The starting design is a minibinder of four helices and one short strand, which lies along the edge of a β-sheet in its target, a peptidase C-terminal archaeal/bacterial domain-containing protein from Myxococcia.

Target sequence: MITWLAPVLWLSSAHADTTEAEACLRPKVWEGYAEGWGVRTMTSTEISDGKTRNYLITLYAGNEYRVQTCSDAGARDLDVLLYSDKGSVVARDNTVDREPVVTFTPSETGTYYLVVYHRAAAVPSGKAAVALAVVYR

Starting design: DEEEELREKQLNFLKALTSGKDYEYDSDDLDLFKGMTEDEFKELISGFSPDQQEKAINWFKNVYKPLTQ

The two are predicted to dock like this:
């Protein structure tokens, strides 16, 4: 008689899984290399439901930039917004998506605010891992 | 004291924010300004250069407030 063997992992952790987020992001960056995109920044972080991770970055006029993101299964909805140094929204992706992407070609070299907003969690813990890449060509 | 420590954290954050260098911050950093009015914010940064004041005020009004309201 076989006793019930439940999967050990289904309740073992409420943690965000950055490995999953990075694994999702990696093919997008690889595809970008084939299309001529170079990597300016790659990073990953944990963002709780209703919270943001914010990046102050310099972008140069004459380059086309793309911000690619992936989350693990912890997020149902991520938003990505890019603001000018005057506070104007210059690009956004606020569709219901775990892999938002924005593209922007600055007319002025300067400082920009990149905001990743965990708008809606998919899991009770409310935590999501988010990997992002800022690429340029 | 707590009040002086909070002001120091607020000013250090805003100096980094207006420095022109790459910087990362999160919602805990945004919480430093919870409940602050625009007038209180302007007083906080009154010692910054005019250019830094403009950038900080634009951030507070157009980036911070929409994210925290």
């Amino acid at each position: 008689m076989i006793t019930w063997l439940a999967p050990v992992l289904w309740l073992s952790s409420a943690h965000a899984d950055t490995t999953e987020a990075e694994a999702c992001l990696r093919p997008k960056v690889w595809e970008g290399y084939a299309e001529g995109w170079g990597v300016r920044t790659m990073t990953s972080t944990e963002i709780s439901d209703g919270k943001t991770r914010n990046y102050l970055i310099t972008l140069y006029a004459g380059n086309e930039y793309r911000v690619q993101t992936c989350s693990d299964a912890g997020a149902r909805d991520l938003d990505v917004l890019l603001y000018s140094d005057k506070g104007s929204v210059v690009a956004r992706d606020n569709t219901v998506d775990r892999e938002p992407v924005v593209t922007f070609t600055p007319s002025e070299t300067g400082t920009y605010y990149l905001v990743v907003y965990h708008r809606a969690a998919a899991v009770p813990s409310g935590k999501a891992a988010v990997a992002l890449a800022v690429v340029y060509r | 004291d707590e009040e002086e420590e909070l002001r120091e954290k607020q000013l250090n954050f805003l100096k980094a924010l207006t420095s022109g260098k790459d910087y990362e911050y999160d919602s805990d950093d945004l919480d430093l300004f919870k409940g602050m009015t625009e007038d209180e914010f302007k007083e906080l940064i009154s010692g910054f250069s005019p250019d830094q004041q403009e950038k900080a005020i634009n951030w507070f009004k157009n980036v911070y407030k929409p994210l925290t309201q």

The binder's strand, Tyr23 to Asp26, pairs backbone to backbone with target Asn54 and Leu56, and binder Ser27 extends the pairing to target Thr52. Binder Glu24 and Asp26 form salt bridges with target Arg53, as binder Asp22 does with target Arg40. The fourth helix rests against the target's Tyr83, Tyr113, Val115 and the loop carrying Lys86 and Gly87. All structures and outcomes here come from computation, not experiment. Each mutant is built on the best design so far, the working design, and compared with it.

We begin with Ser19Lys+Tyr25Phe. Ser19 has no steady target contact, while Tyr25 pairs with and packs against target Asn54. The changes likely make a looser binder. Phe25 keeps the tyrosine's contacts and Lys19 finds no partner, so the interface offers no explanation.

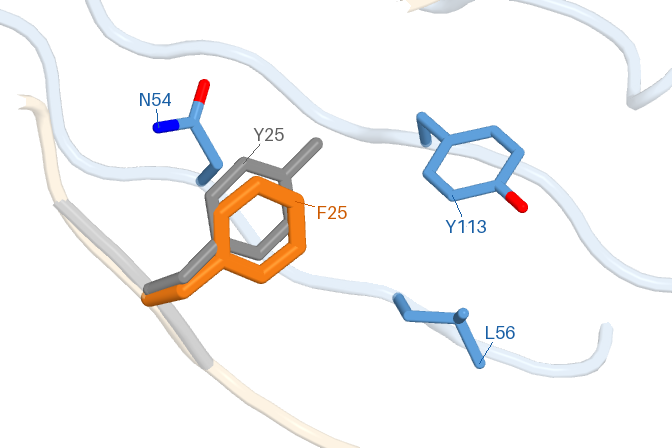
Tyr25Phe beside target Asn54, Leu56 and Tyr113, with the old side chain gray, the new one orange and target residues blue. Here and below, any dashes link polar atoms that lie close in one sampled model; the text goes by what most predictions agree on, which may be fewer bonds.

In Asp22Ile+Val63Phe, the aspartate bridges to target Arg40 and touches Ile57 and the Thr58 backbone, and the valine rests on target Tyr83. Predicted affinity comes out about even. The binder shifts, with Ile22 against target Thr41, Tyr55 and Ile57, and Phe63 reaching target Asn54, Tyr113 and Val115 as well as Tyr83. Added packing may offset the lost polar bonds, but the starting design stays.

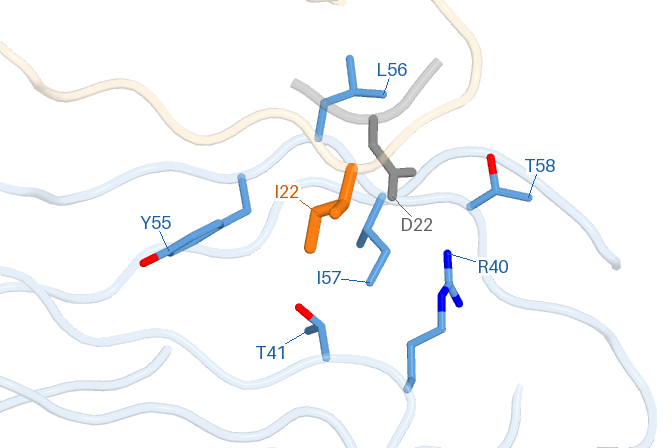
Asp22Ile with target Arg40, Thr41, Tyr55, Ile57 and Thr58.

Ala16Leu+Tyr25Leu alters an alanine that grazes target Leu56 and the tyrosine lying on target Asn54. Modelled binding is much weaker, and no reliable complex emerges. Position 25 may need a flat ring, or the larger Leu16 may crowd the first helix.

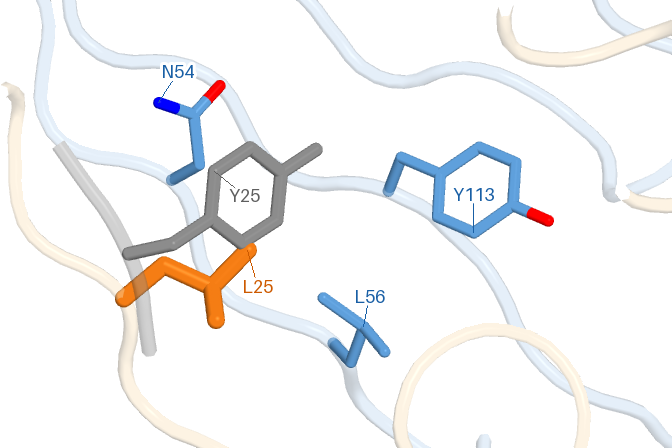
Tyr25Leu near target Asn54, Leu56 and Tyr113.

Next is Leu30Met+Ile57Thr. Leu30 only brushes target Thr52 and Asn54, and binder Ile57 has no lasting contact with the target. Predicted binding improves, and this becomes the working design. Met30 touches just as lightly and Thr57 stays clear, so the contacts do not account for the gain, which might arise in the binder's own packing.

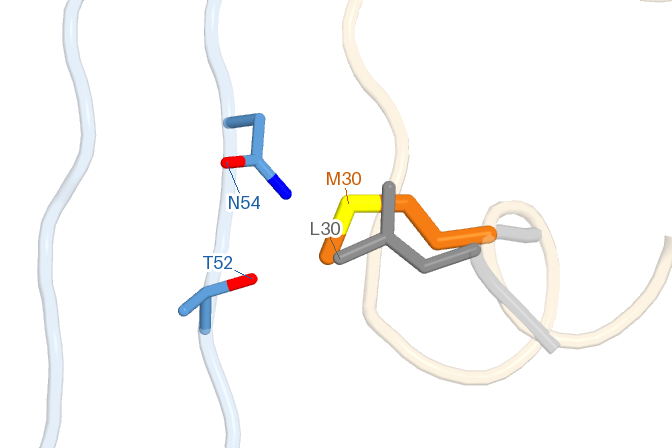
Leu30Met next to target Thr52 and Asn54.

Asp22Trp+Tyr25Thr replaces the partner of target Arg40 and the ring over target Asn54. The computed verdict is a badly impaired binder, with no dependable placement on the target. Position 25 has again lost its ring, but a bulky tryptophan in place of a salt bridge could be equally responsible.

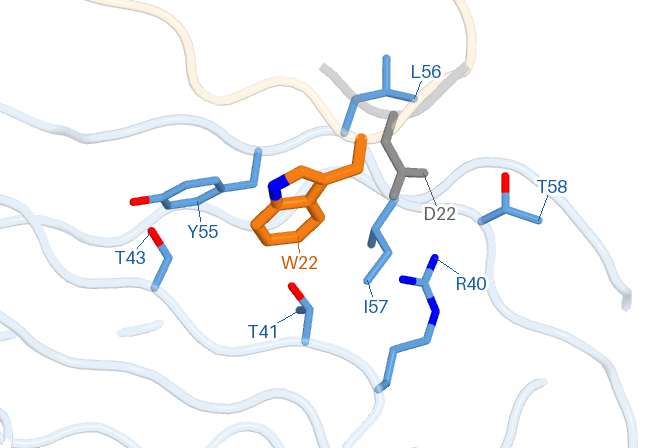
Asp22Trp among target Arg40, Thr41, Tyr55, Ile57 and Thr58.

In Glu24His+Ser27Leu, the glutamate packs against target Arg53 and Tyr55 and bridges to the arginine. The serine touches target Lys51 and hydrogen-bonds to both the backbone and side chain of Thr52. The pair likely makes a far looser binder, whose position is uncertain. Leucine has no hydroxyl to offer and histidine no negative charge, so both ends of this polar stretch probably suffer.

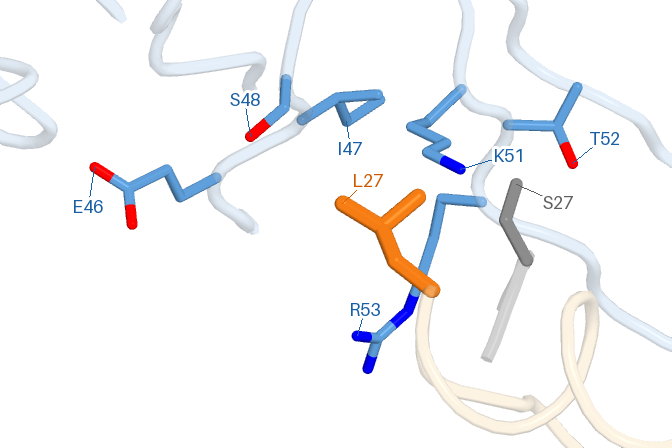
Ser27Leu near target Lys51, Thr52 and Arg53.

Lys55Tyr+Leu67Phe alters the fourth helix, where Lys55 skims target Tyr113 and Leu67 sits on target Val115. Expected affinity is roughly level, so neither change is kept. The new tyrosine packs against target Asp85 and hydrogen-bonds to Tyr113, while Phe67 spreads across target Thr52, Tyr83, Val115 and Tyr117. This face seems to have room for rings without rewarding them.

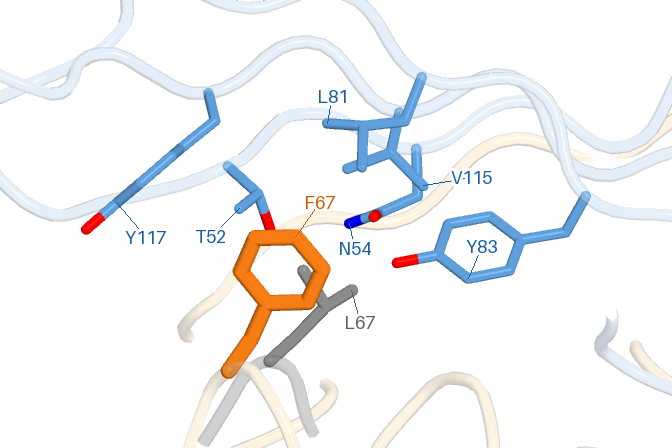
Leu67Phe with target Thr52, Tyr83, Val115 and Tyr117.

Lys21Ile+Glu24Val changes a lysine at the fringe of target Leu56 and the glutamate on target Arg53 and Tyr55. Predicted binding is about the same, and the working design stands. Ile21 remains peripheral, and Val24 keeps the packing without the salt bridge. That bridge looks dispensable here, perhaps because valine suits a strand and binder Asp26 still pairs with the arginine.

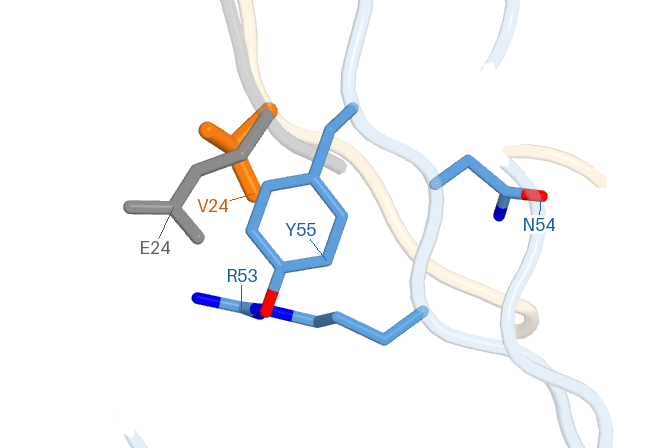
Glu24Val against target Arg53, Asn54 and Tyr55.

Now take Phe13Leu+Tyr25Trp. Phe13 makes no regular contact with the target, and Tyr25 lies on target Asn54. Modelled binding improves, and both changes are carried forward. Trp25 preserves the backbone pairing and also reaches target Tyr55, Leu56 and Tyr113. Binder Lys55 gains a salt bridge with target Asp85, though binder Leu17 and Asp22 lose some contacts. The broad indole plausibly covers this patch better, but Leu13, although off the interface, may contribute from within the fold.

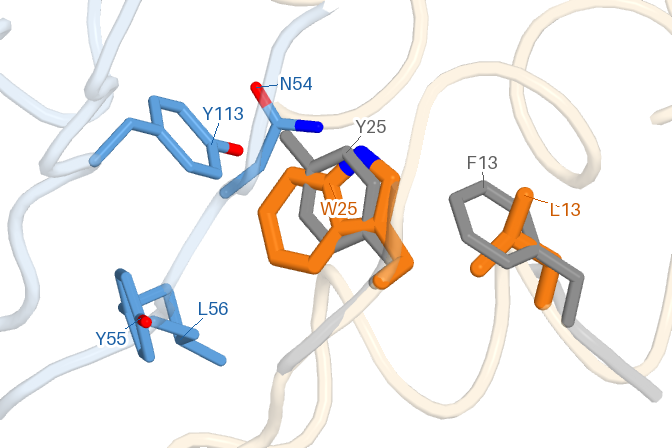
Tyr25Trp and Phe13Leu, with target Asn54, Tyr55, Leu56 and Tyr113.

Trp25Phe+Val63Ile replaces that indole along with the valine, which now touches target Tyr83 and Tyr113. The prediction is an essentially equivalent binder, and we keep the working design. Phe25 packs only against target Asn54, and the bridge to target Asp85 goes, while Ile63 adds target Gly87. Either isoleucine compensates, or the tryptophan's extra reach matters less than it appears to.

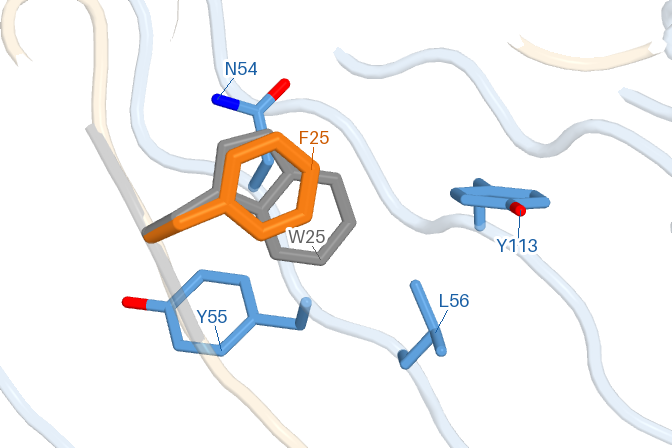
Trp25Phe beside target Asn54, Tyr55, Leu56 and Tyr113.

In Tyr23Arg+Lys55Tyr, the outgoing tyrosine pairs with the backbone of target Leu56, and the lysine bridges to target Asp85. These changes likely loosen binding severely, and no convincing arrangement is found. Suspicion falls on Arg23, a charge beside a hydrophobic residue, since Lys55Tyr was tolerated earlier. That, however, was before the lysine had a salt bridge to lose.

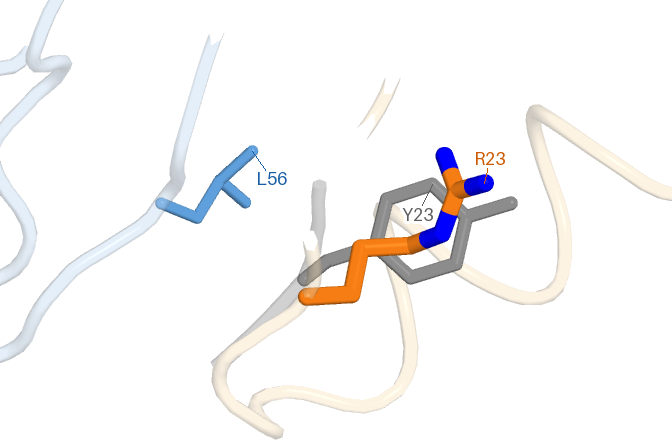
Tyr23Arg next to target Leu56.

Glu24Tyr+Asp26Tyr replaces both acidic partners of target Arg53. Predicted affinity comes out far behind. Tyr24 packs against target Tyr55 and Tyr26 against the arginine, but both salt bridges are gone, as is the one to target Asp85. Given that Val24 was tolerated with Asp26 present, the arginine seems to need at least one acid, though the bulk of the rings could also hurt.

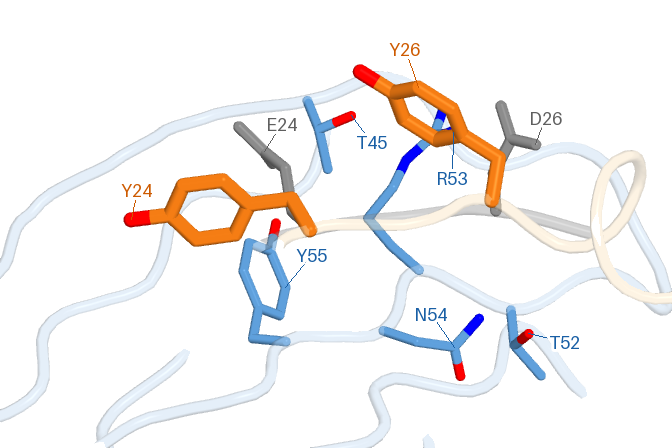
Glu24Tyr and Asp26Tyr with target Thr52, Arg53, Asn54 and Tyr55.

Leu17Phe+Asn62Arg changes a leucine in slight contact with target Leu56 and Tyr113, and an asparagine that hydrogen-bonds to the target's Lys86 backbone and touches Gly87. Computed binding is much weaker. Both new residues keep the old contacts, which leaves the drop largely unexplained. An arginine near target Lys86 may be repelled, or Phe17 may strain the binder's core.

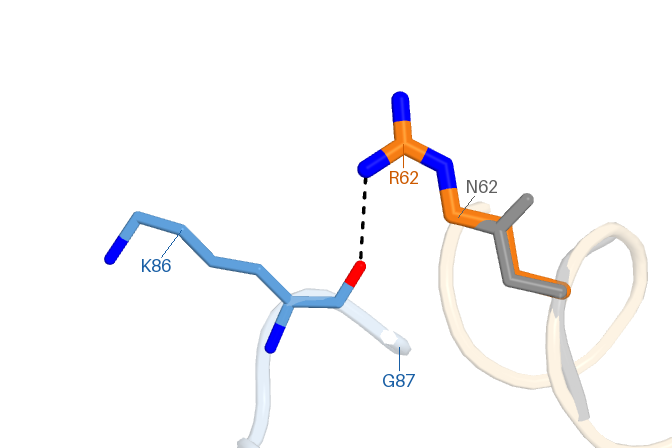
Asn62Arg at target Lys86 and Gly87.

In Asp22Trp+Asn58Glu, the aspartate bridges to target Arg40 and the asparagine leans on target Lys86. Predicted binding worsens sharply. Trp22 trades the bridge for packing on target Thr41, Tyr55 and Ile57, Glu58 touches the lysine without forming a salt bridge, and the bridge to target Asp85 is lost. Ile22 made similar contacts in a mutant that broke even, so tryptophan's size may be the trouble, although Glu58 cannot be cleared.

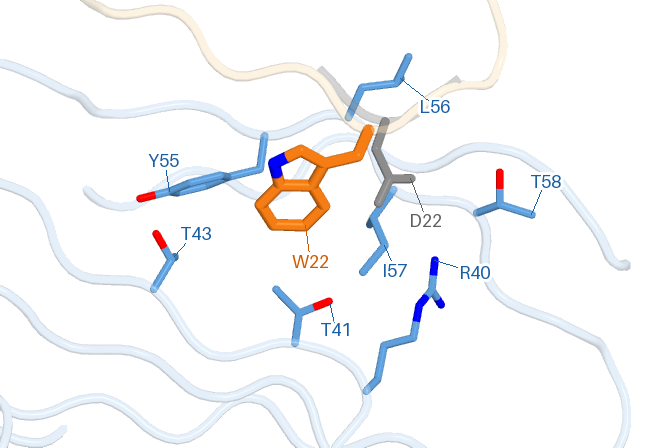
Asp22Trp with target Arg40, Thr41, Tyr55 and Ile57.

Gly20Val+Tyr23Phe alters a loop glycine that grazes target Leu56, Thr58 and Thr111, and the tyrosine paired with target Leu56. The modelled verdict is an improved binder, which becomes the working design. The Val20 backbone hydrogen-bonds to target Thr58, and Phe23 packs against target Leu56 while keeping the pairing. A nonpolar ring should suit that leucine, and valine may steady the loop, but their shares cannot be separated.

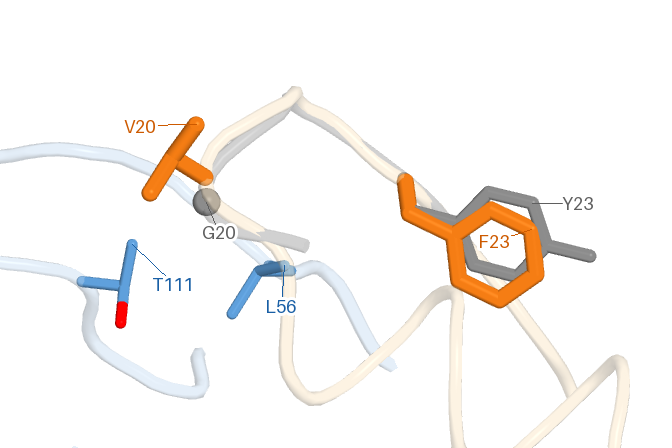
Tyr23Phe and Gly20Val, with target Leu56 and Thr111.

Val20Gly+Ser27Asn replaces the valine bonded to target Thr58 and the serine that engages target Lys51 and Thr52. This likely gives a looser binder. Gly20 keeps the bond to Thr58, so that bond does not require valine. Asn27 still hydrogen-bonds to target Thr52 but loses the backbone-to-backbone link. Serine's small size may let the chains close up, though a more flexible loop could also cost something.

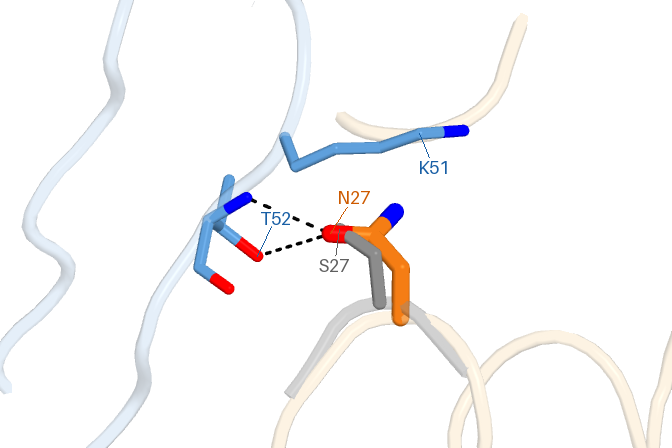
Ser27Asn beside target Lys51 and Thr52.

Glu24Ile+Asp26Ser again replaces the acids that bridge to target Arg53. Expected affinity falls far behind, and the binder has no well-defined position. With the same kind of result from smaller side chains as from tyrosines, lost charge looks a likelier cause than bulk.

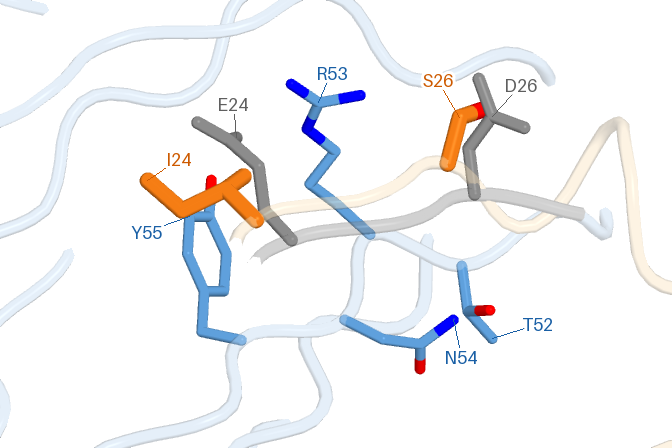
Glu24Ile and Asp26Ser with target Thr52, Arg53, Asn54 and Tyr55.

The best design overall carries Phe13Leu+Gly20Val+Tyr23Phe+Tyr25Trp+Leu30Met+Ile57Thr. It is predicted to bind far better than the start, with a confidently modelled interface.

Final design: DEEEELREKQLNLLKALTSVKDFEWDSDDMDLFKGMTEDEFKELISGFSPDQQEKATNWFKNVYKPLTQ

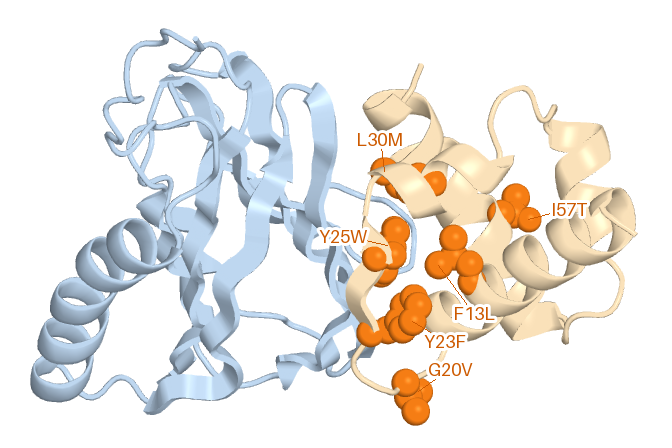
The final complex, with the target pale blue, the binder pale orange and the side chains that differ from the start as orange spheres.

For this target, the predictions favor a binder strand paired along target Thr52 to Leu56, with aromatic residues at binder positions 23 and 25. The best design has phenylalanine against target Leu56 and tryptophan spanning target Asn54 to Tyr113, though phenylalanine can serve at 25. They also favor an acid facing target Arg53, with Asp26 apparently enough, and a small, polar serine at 27 for target Thr52. Aspartate at 22 is a sound partner for target Arg40, if not indispensable. On the fourth helix, they support hydrophobic residues at 59, 63 and 67 over the target's Tyr83, Tyr113, Val115 and Tyr117, with asparagines at 58 and 62 beside target Lys86. Enlarging the hydrophobic side chains there brings no clear gain.

The predictions argue most strongly against removing both acids at 24 and 26. They also disfavor mutants with tryptophan at 22, arginine at 23, leucine or threonine at 25, a larger residue at 27, or new charges at 58 or 62, although each of these was seen only alongside a second change.